Replacing side chains in a nanobody against a TIGR03067 domain protein

A surface built mostly of β-strands poses an awkward chemical problem when it mixes charged, polar and greasy side chains. At this site on a TIGR03067 domain-containing protein from Bacteria candidate phyla, long basic side chains lay among short threonines and valines. A binder had to cover the hydrophobic parts without burying charges and hydroxyls that had no partner. All structures and binding outcomes here were predictions from modelled interfaces, and none was measured.

Target sequence: MARNSMVTAVLAVVLAGCAHASAGSAGVQPEPSASIAESSLAGHWQGTAWETGAHLIQGAAPIDVRLADDGTWRGTIGKASAAGTARMRKGRLVLTGTARTPDGRHDPVSYVLGGDSTRRWGEVVATFSGRPTHAEISLQKTSS

Starting nanobody: EVQLVESGGGLVQAGGSLRLSCVASGIDSSLDDAAWYRQPPGNERDWVATIFDDSTYYADSVKGRFTVSRDNAKNTLYLQMNSLEPEDTATYYCWDIFNRIWGQGTLVTVSS

Predicted complex (target, then binder):
């Protein structure tokens, strides 16, 4: 059973996702979970998700979402409409919810992202073509 | 390190019910953000259900029949499976979203 996914050599451009996520620095104690508002994370976020190390997906999926101060988020992932809730946990932004594909299927969204108030990245389980895969997520806050 | 152990699988006739459990152990092993997946024989792993803090989400094929829940005192995630069908036959896996850890799976076989 040959399911080919075209994997473009996008990895050569990506610094953050492959920059050894969780490079937690010494010197600052990891600390209490801050709210989305306290972490200055609300806003418009754009970026991509793409499969790491395998040829199981149809290339990179664009991500375009708005995150509110109360932790709700909505937007698009690839061609799917998506929504859910987010919270901070141990310095990571956790976005969870579902994405509804154009054919009506609901796929999970479960992103755990390190970074700061303007850039976030991580390696997560994602769903492409109805199957879970590991993906690199890279997001940058743009103003809204 | 976090470890996840699933249990509760077995052979059941169509229309029956099972409850699966996933017990987490280890430092920082909370199952606040967790999911169930399943892998039918010879197929890819499919998403079943997610629990995220107080929210729950379900795949279309199991909605209304399966319920995910959590007992924080026992650090245990549950999947209540009702109205089982032969198509639900699979190895079921617990997934810790935050720590990115899979359990080893528990087999559910639904006979017609």
């Amino acid at each position: 059973m040959a399911r080919n996914s075209m994997v473009t050599a996008v990895l050569a451009v990506v610094l953050a996702g492959c920059a050894h996520a969780s490079a937690g620095s010494a010197g600052v104690q990891p600390e209490p979970s801050a709210s989305i508002a306290e972490s200055s994370l609300a806003g418009h976020w754009q970026g991509t998700a793409w499969e790491t190390g395998a040829h199981l997906i149809q290339g990179a999926a664009p991500i375009d979402v708005r995150l509110a101060d109360d932790g709700t988020w909505r937007g698009t992932i690839g061609k799917a409409s998506a929504a859910g809730t987010a919270r901070m946990r141990k310095g990571r932004l956790v976005l969870t919810g579902t994405a509804r594909t154009p054919d009506g299927r609901h796929d999970p969204v479960s992103y755990v992202l390190g970074g700061d108030s303007t850039r976030r990245w991580g390696e997560v389980v994602a769903t492409f073509s109805g199957r879970p895969t590991h993906a690199e997520i890279s997001l940058q806050k743009t103003s809204s | 390190e976090v470890q996840l152990v699933e249990s509760g699988g077995g052979l059941v006739q169509a229309g029956g019910s099972l409850r699966l459990s996933c017990v987490a152990s280890g430092i920082d092993s909370s199952l606040d953000d967790a999911a169930w997946y399943r892998q039918p024989p010879g197929n890819e792993r499919d998403w079943v259900a997610t629990i995220f803090d107080d929210s729950t989400y379900y795949a279309d094929s199991v909605k209304g029949r399966f319920t995910v829940s959590r007992d924080n005192a026992k650090n245990t995630l549950y999947l209540q499976m009702n109205s089982l069908e032969p198509e639900d036959t699979a190895t079921y896996y617990c997934w810790d979203i935050f720590n990115r850890i899979w359990g080893q799976g528990t087999l559910v076989t639904v006979s017609s």

Residues were numbered sequentially along each chain, without an antibody numbering scheme. Each mutant was made from, and compared with, the best design so far, called the baseline.

In the starting model, the binder's Asp28 and Asp33 formed salt bridges with the target's Lys90, Arg87 and Arg89, while its Phe52 and Phe98 lay against the strands. The binder's framework also took part, with Trp47 on the target's Pro108 and Glu44 paired with the target's Arg131.

1. With D28S in CDR1 and S55P in CDR2, the complex was predicted to be far less stable. The binder's Asp28 had paired with the target's Lys90, while Ser55 only grazed the target's Thr85. The mutant had no reliable bound pose, so its contacts could not be read. Serine gave up the charge and proline restricted the backbone, and either could have been responsible.

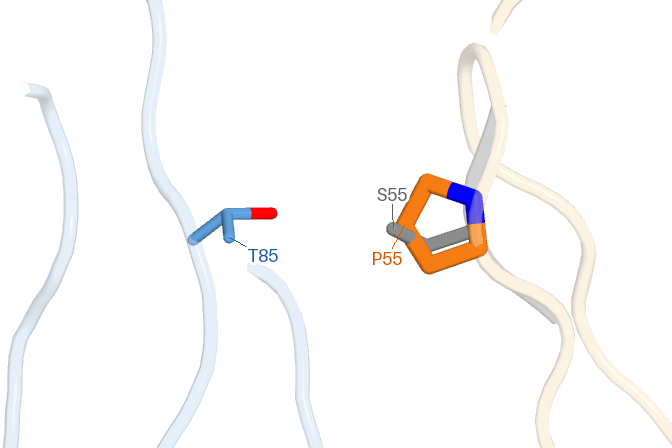
S55P near the target's Thr85, overlaid on the earlier pose, with the old side chain gray, the new one orange and target residues blue. In every panel, a dashed line is a polar contact in that particular model; some don't hold up in repeat predictions, and the text doesn't count them.

2. F52L in CDR2 and F98N in CDR3 were flagged as probably binding far more loosely than the baseline. The binder's Phe52 had covered the target's Thr85, Ala86, Arg87, Val94 and Thr96. Its Phe98 had nestled among the target's Arg89, Lys90, Arg92, Val94 and Val112. No dependable pose emerged, plausibly because flat rings suited these valines and the hydrocarbon stems of the basic residues.

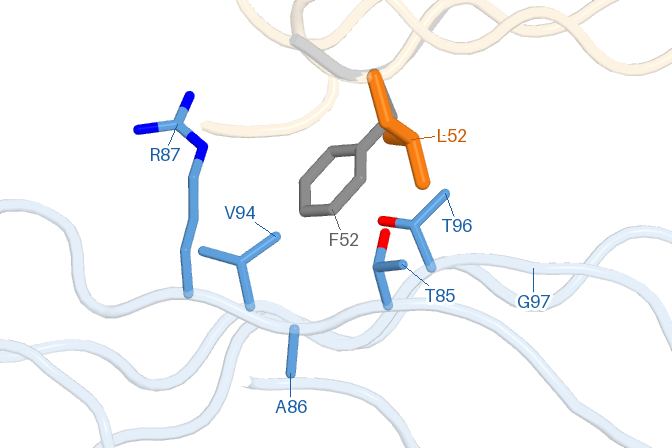
F52L overlaid on the earlier pose, beside the target's Thr85, Arg87, Val94 and Thr96.

3. For S30G in CDR1 and I97L in CDR3, the predicted consequence for complex formation was a large loss. The binder's Ser30 had brushed the target's Arg89, and Ile97 had rested on the target's Ser110. The model could not place the mutant with confidence, and those modest contacts did not explain the size of the loss. Added flexibility from glycine, or leucine's different branching, may have altered a loop.

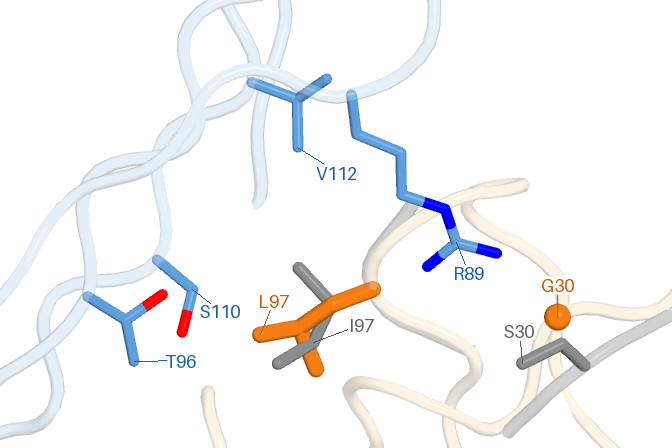
I97L and S30G overlaid on the earlier pose, with the target's Arg89, Thr96, Ser110 and Val112.

4. Once the binder acquired D28H and D53A, the modelled complex was much less stable. Its Asp28 had been the partner of the target's Lys90, and Asp53, in CDR2, had sat at the fringe of the target's Arg87. The new pose was uncertain, but removing acids beside a basic patch could have weakened the electrostatic attraction.

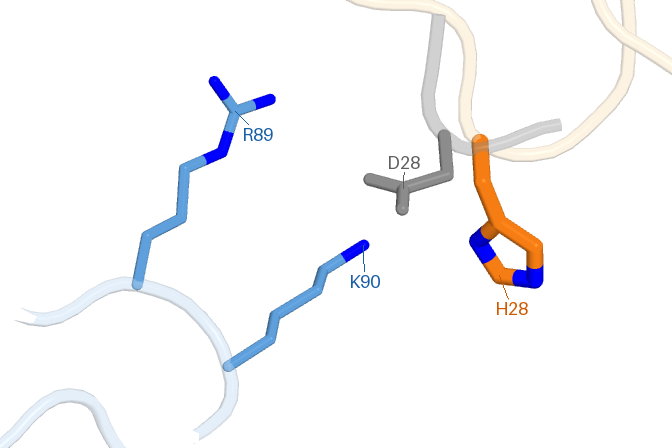
D28H overlaid on the earlier pose, next to the target's Arg89 and Lys90.

5. D53L with F98H was predicted to bind far more loosely than the baseline, and yielded no trustworthy pose. Leucine removed the binder's acid near the target's Arg87. Histidine kept a ring where Phe98 had met the target's Val94 and Val112, but a smaller, more polar one, perhaps ill suited to those valines. The two effects could not be separated.

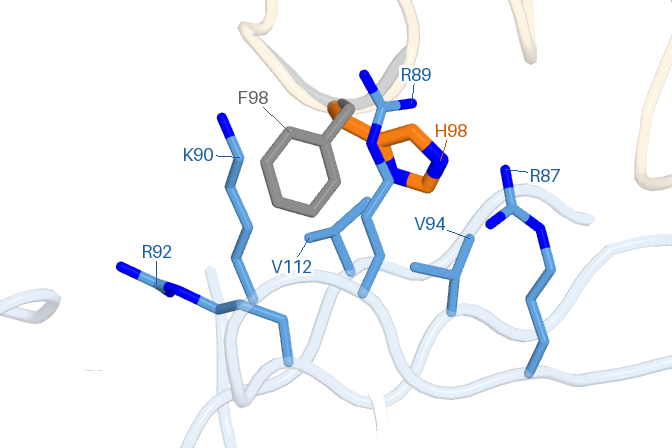
F98H overlaid on the earlier pose, among the target's Arg89, Lys90, Arg92, Val94 and Val112.

6. The computed effect of I97M and F98Y, neighbours in CDR3, was a large loss of binding. Methionine put a flexible chain where the binder's Ile97 had touched the target's Ser110, and tyrosine added a hydroxyl to the ring beside the target's valines. Both were conservative replacements, yet no convincing pose remained, suggesting that this stretch of CDR3 had little tolerance for a change of shape.

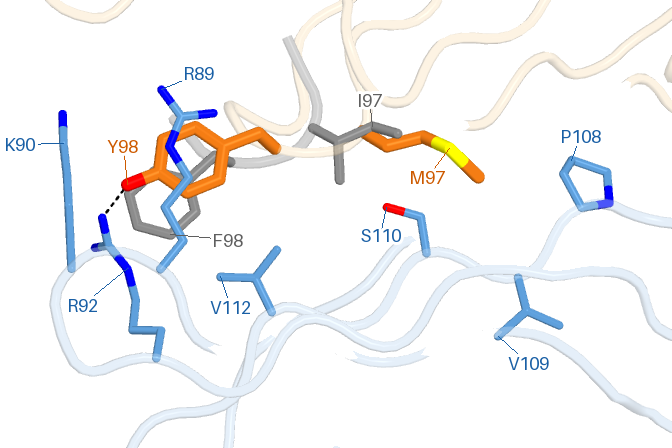
F98Y and I97M with the target's Arg89, Lys90, Arg92, Ser110 and Val112.

7. Given S30R and F52M, the complex was expected to be far less stable. Arginine brought a positive charge to a binder position near the target's Arg89, and methionine replaced the rigid ring on the target's Val94 and Thr96. The mutant could not be positioned reliably, leaving charge repulsion and poorer packing as possible causes.

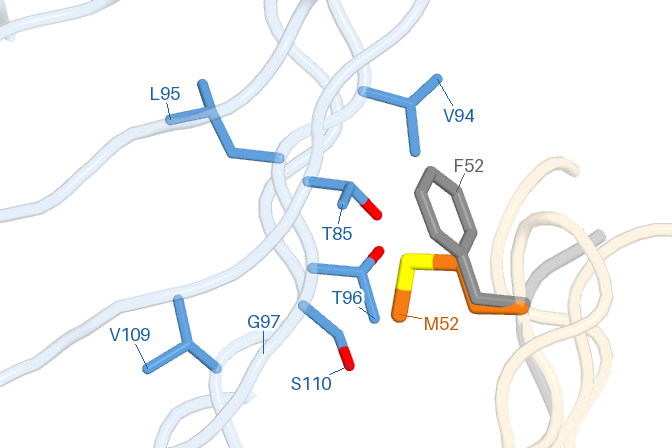
F52M overlaid on the earlier pose, near the target's Thr85, Val94, Thr96 and Ser110.

8. S30F and D53Y registered as probably much looser than the baseline. The binder's Ser30 and Asp53 had made only glancing contact with the target's Arg89 and Arg87, respectively. Aromatic rings can stack on arginine, but no credible pose appeared. These positions may have lacked room, or the lost acid may have mattered.

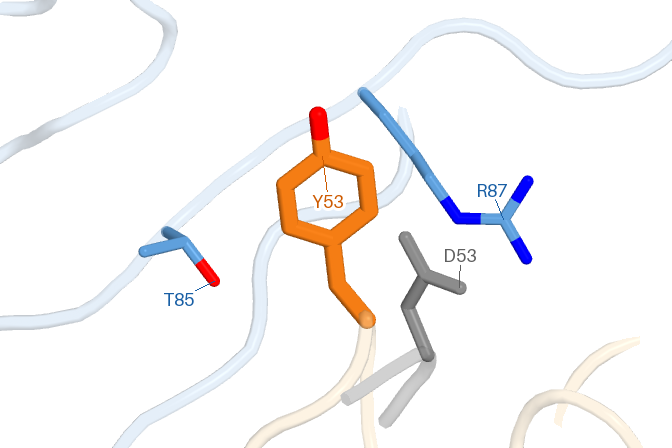
D53Y overlaid on the earlier pose, beside the target's Thr85 and Arg87.

9. For D28K with F52L, the prediction was a plain loss in complex formation, again without a secure pose. The binder's salt bridge partner for the target's Lys90 became a like charge, and the ring over the target's Thr96 was removed. The loss was milder than in mutant 2, which shared F52L, but the different accompanying replacements left the cost of leucine itself unknown.

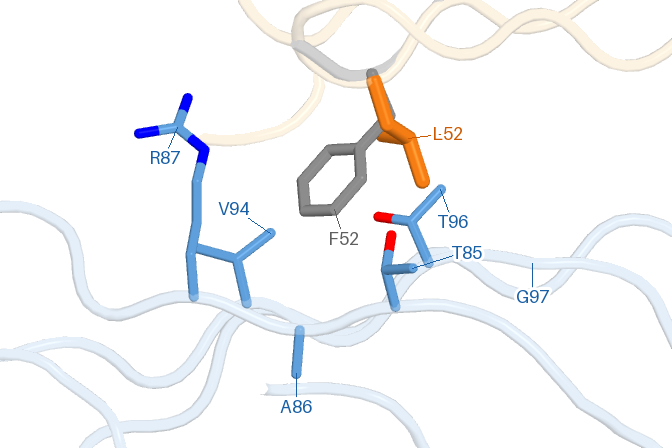
F52L overlaid on the earlier pose, with the target's Thr85, Ala86, Arg87, Val94 and Thr96.

10. With T50G in CDR2 and I97Q, the complex was predicted to be much less stable. The binder's Thr50 had lightly touched the target's Thr96 and Pro108, and Ile97 had lain against the target's Ser110. No pose could be trusted. Both replacements removed β-branched residues, which favour extended backbones, so the binder's own shape may have suffered.

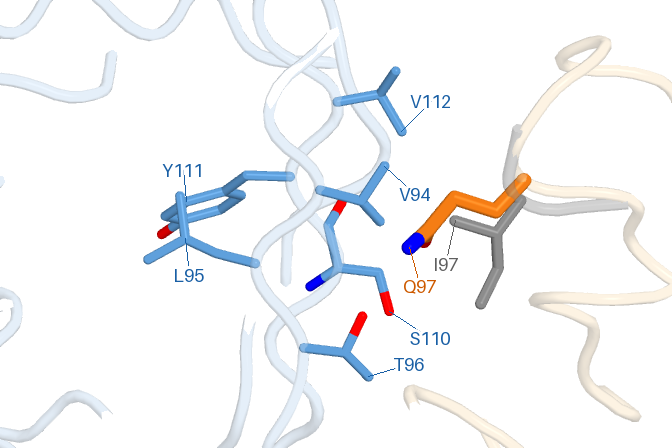
I97Q overlaid on the earlier pose, near the target's Val94, Thr96, Ser110 and Val112.

11. Y57H, in CDR2, was flagged as probably tighter than the baseline. The binder's Tyr57 had spread across the target's Thr96, Gly97 and Thr98, whereas histidine packed only on Thr98. The binder's Trp47 gained a backbone-to-backbone hydrogen bond with the target's Gly130 but left Asp107. The binder's Phe52 also left the target's Ala86, and its Asp60 lost a hydrogen bond to the target's His106. The smaller side chain may have let the nanobody settle differently, a gain despite less local packing. This mutant became the baseline.

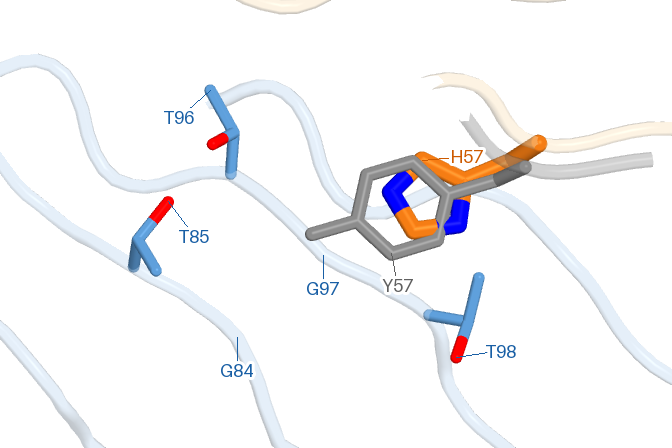
Y57H beside the target's Thr96, Gly97 and Thr98.

12. The modelled consequence of F52H and S55D was a large gain in binding. In the new baseline, the binder's Phe52 had packed on the target's Thr96 and Ser110. Histidine kept that packing and added a hydrogen bond to Ser110, as a polar ring can among hydroxyls. The binder's Asp55 just reached the target's Thr85, where serine had held no steady contact. Elsewhere, the binder's Ser30 gained a hydrogen bond to the target's Arg89 and its Asp53 a salt bridge with Arg87, while its Asp28 lost packing on Lys90. The credit belonged to the pair, and both replacements were carried forward.

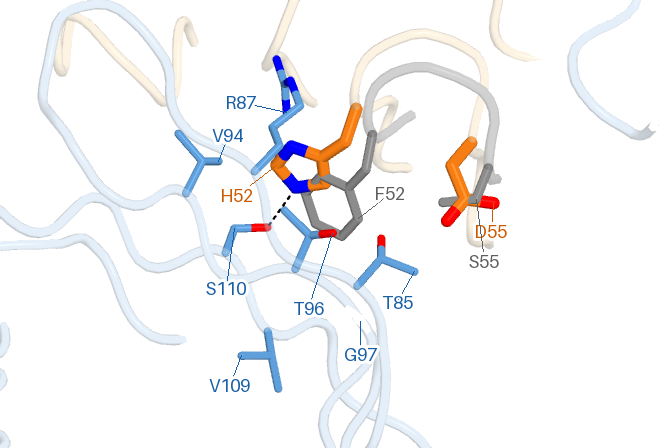
F52H and S55D with the target's Thr85, Arg87, Thr96 and Ser110.

13. When the binder acquired H52Q, the predicted complex was far less stable and its pose unresolved. Its His52 had packed on the target's Thr96 and Ser110 and hydrogen-bonded to the latter. Glutamine could also form hydrogen bonds, so polarity alone seemed insufficient. This single replacement suggested a need for a flat, rigid ring, consistent with the losses in mutants carrying leucine or methionine there. His52 stayed.

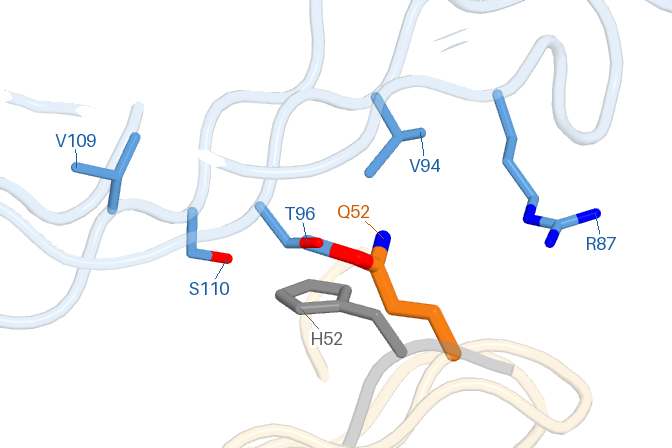
H52Q near the target's Val94, Thr96 and Ser110.

14. H57D, together with R100S in CDR3, was predicted to bind more tightly than the baseline. The binder's His57 had rested on the target's Gly97 and Thr98, whereas aspartate hydrogen-bonded to Thr98 and the target's His106. The binder's Arg100 had packed against the target's Glu123, with a salt bridge and a hydrogen bond to its backbone, while serine merely skimmed the target's Val125. The binder's Trp47 gained packing on His106 and Gly130, and the backbone of its Tyr58 bonded to His106. These gains may have outweighed the lost salt bridge, although neither replacement was tested alone. Both entered the baseline.

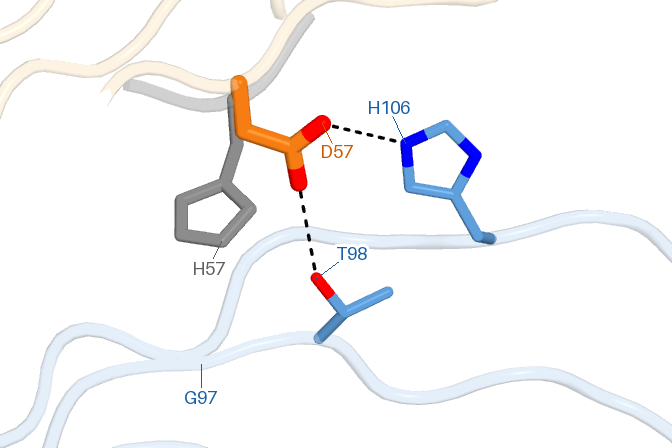
H57D with the target's Gly97, Thr98 and His106.

15. For Y58P in CDR2 with I97F, the computed result was a plain loss of binding. Proline, which has no amide hydrogen, hardly touched the target's His106, and the binder's backbone hydrogen bond there disappeared. Phe97 packed on the target's Ser110 as isoleucine had. The binder's Tyr37, Trp95 and Phe98 gained contacts with the target's Val125, His134 and Arg92, respectively. However, its Tyr37 lost a hydrogen bond to the target's Thr127, Arg45 left Pro132, and Trp47 lost its backbone bond to Gly130. The new contacts apparently did not repay these losses.

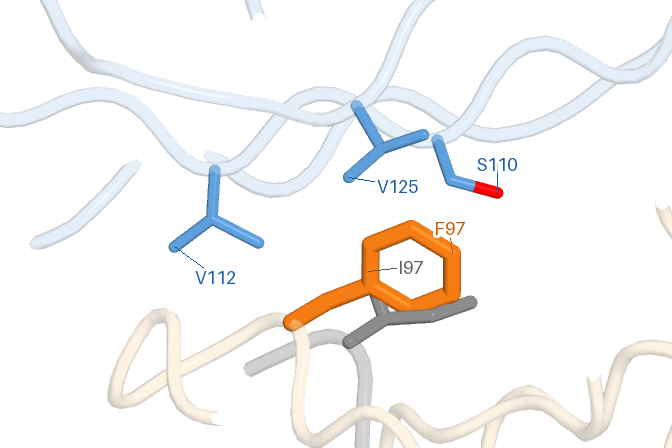
I97F beside the target's Ser110, Val112 and Val125.

16. With S30Y and F98E, the complex was expected to be far less stable, and no firm pose was found. The binder's Ser30 had made a backbone hydrogen bond with the target's Arg89, which a bulky ring could have disturbed. Glutamate matched the charge of the target's Arg89, Lys90 and Arg92, but probably could not replace the packing of Phe98 on their stems and on Val94 and Val112.

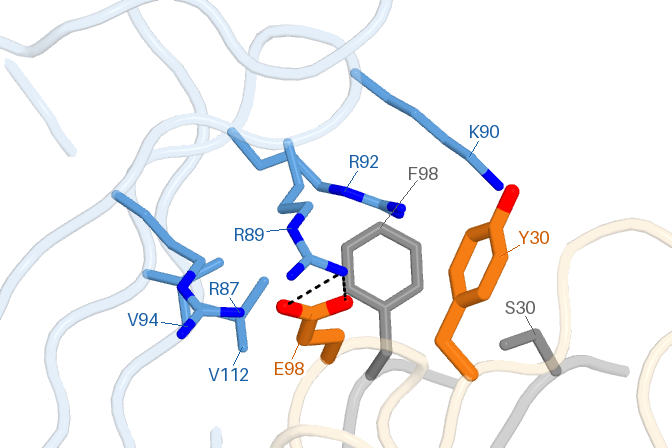
F98E and S30Y with the target's Arg89, Lys90, Arg92, Val94 and Val112.

The best design overall was mutant 14, which differed from the start by F52H, S55D, Y57D and R100S. It was predicted to bind far better than the starting nanobody, with a confidently modelled interface.

Final nanobody: EVQLVESGGGLVQAGGSLRLSCVASGIDSSLDDAAWYRQPPGNERDWVATIHDDDTDYADSVKGRFTVSRDNAKNTLYLQMNSLEPEDTATYYCWDIFNSIWGQGTLVTVSS

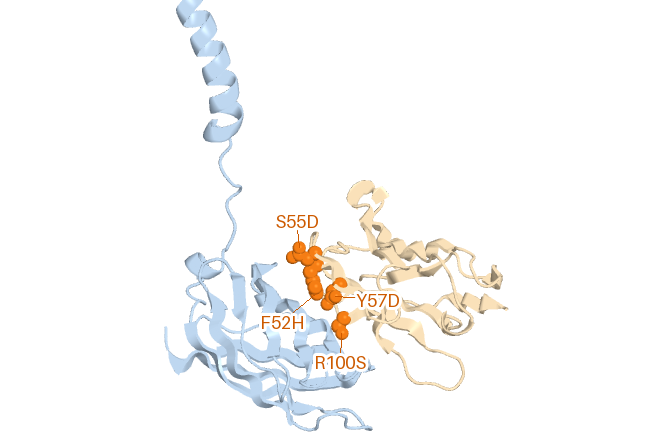
The whole final complex, with the target pale blue, the binder pale orange and side chains that differ from the start as orange spheres.

For this target, the predictions favoured acids facing the basic patch: the binder's Asp28 against the target's Lys90, Asp33 against Arg87 and Arg89, and Asp53 against Arg87. Over the hydroxyl-rich strands they favoured compact polar residues, with the binder's His52 ring on the target's Thr96 and Ser110, and its Asp57 bonded to Thr98 and His106. Asp55 and Ser100 accompanied the gains, but their own worth was unresolved.

Hydrophobic packing came from the binder's Phe98 beside the target's Val94 and Val112, Ile97 on Ser110 and Trp95 on Val125. The framework carried much of the rest, with the binder's Trp47 on the target's His106, Pro108 and Gly130, Tyr37 and Arg45 on Pro132, and Glu44 paired with Arg131.

The predictions argued most directly against giving up the ring at binder position 52. On the weaker evidence of paired replacements, they also disfavoured removing the acids at 28 and 53, replacing the small Ser30, altering Ile97 or Phe98, placing glycine at 50, and putting proline at 55 or 58.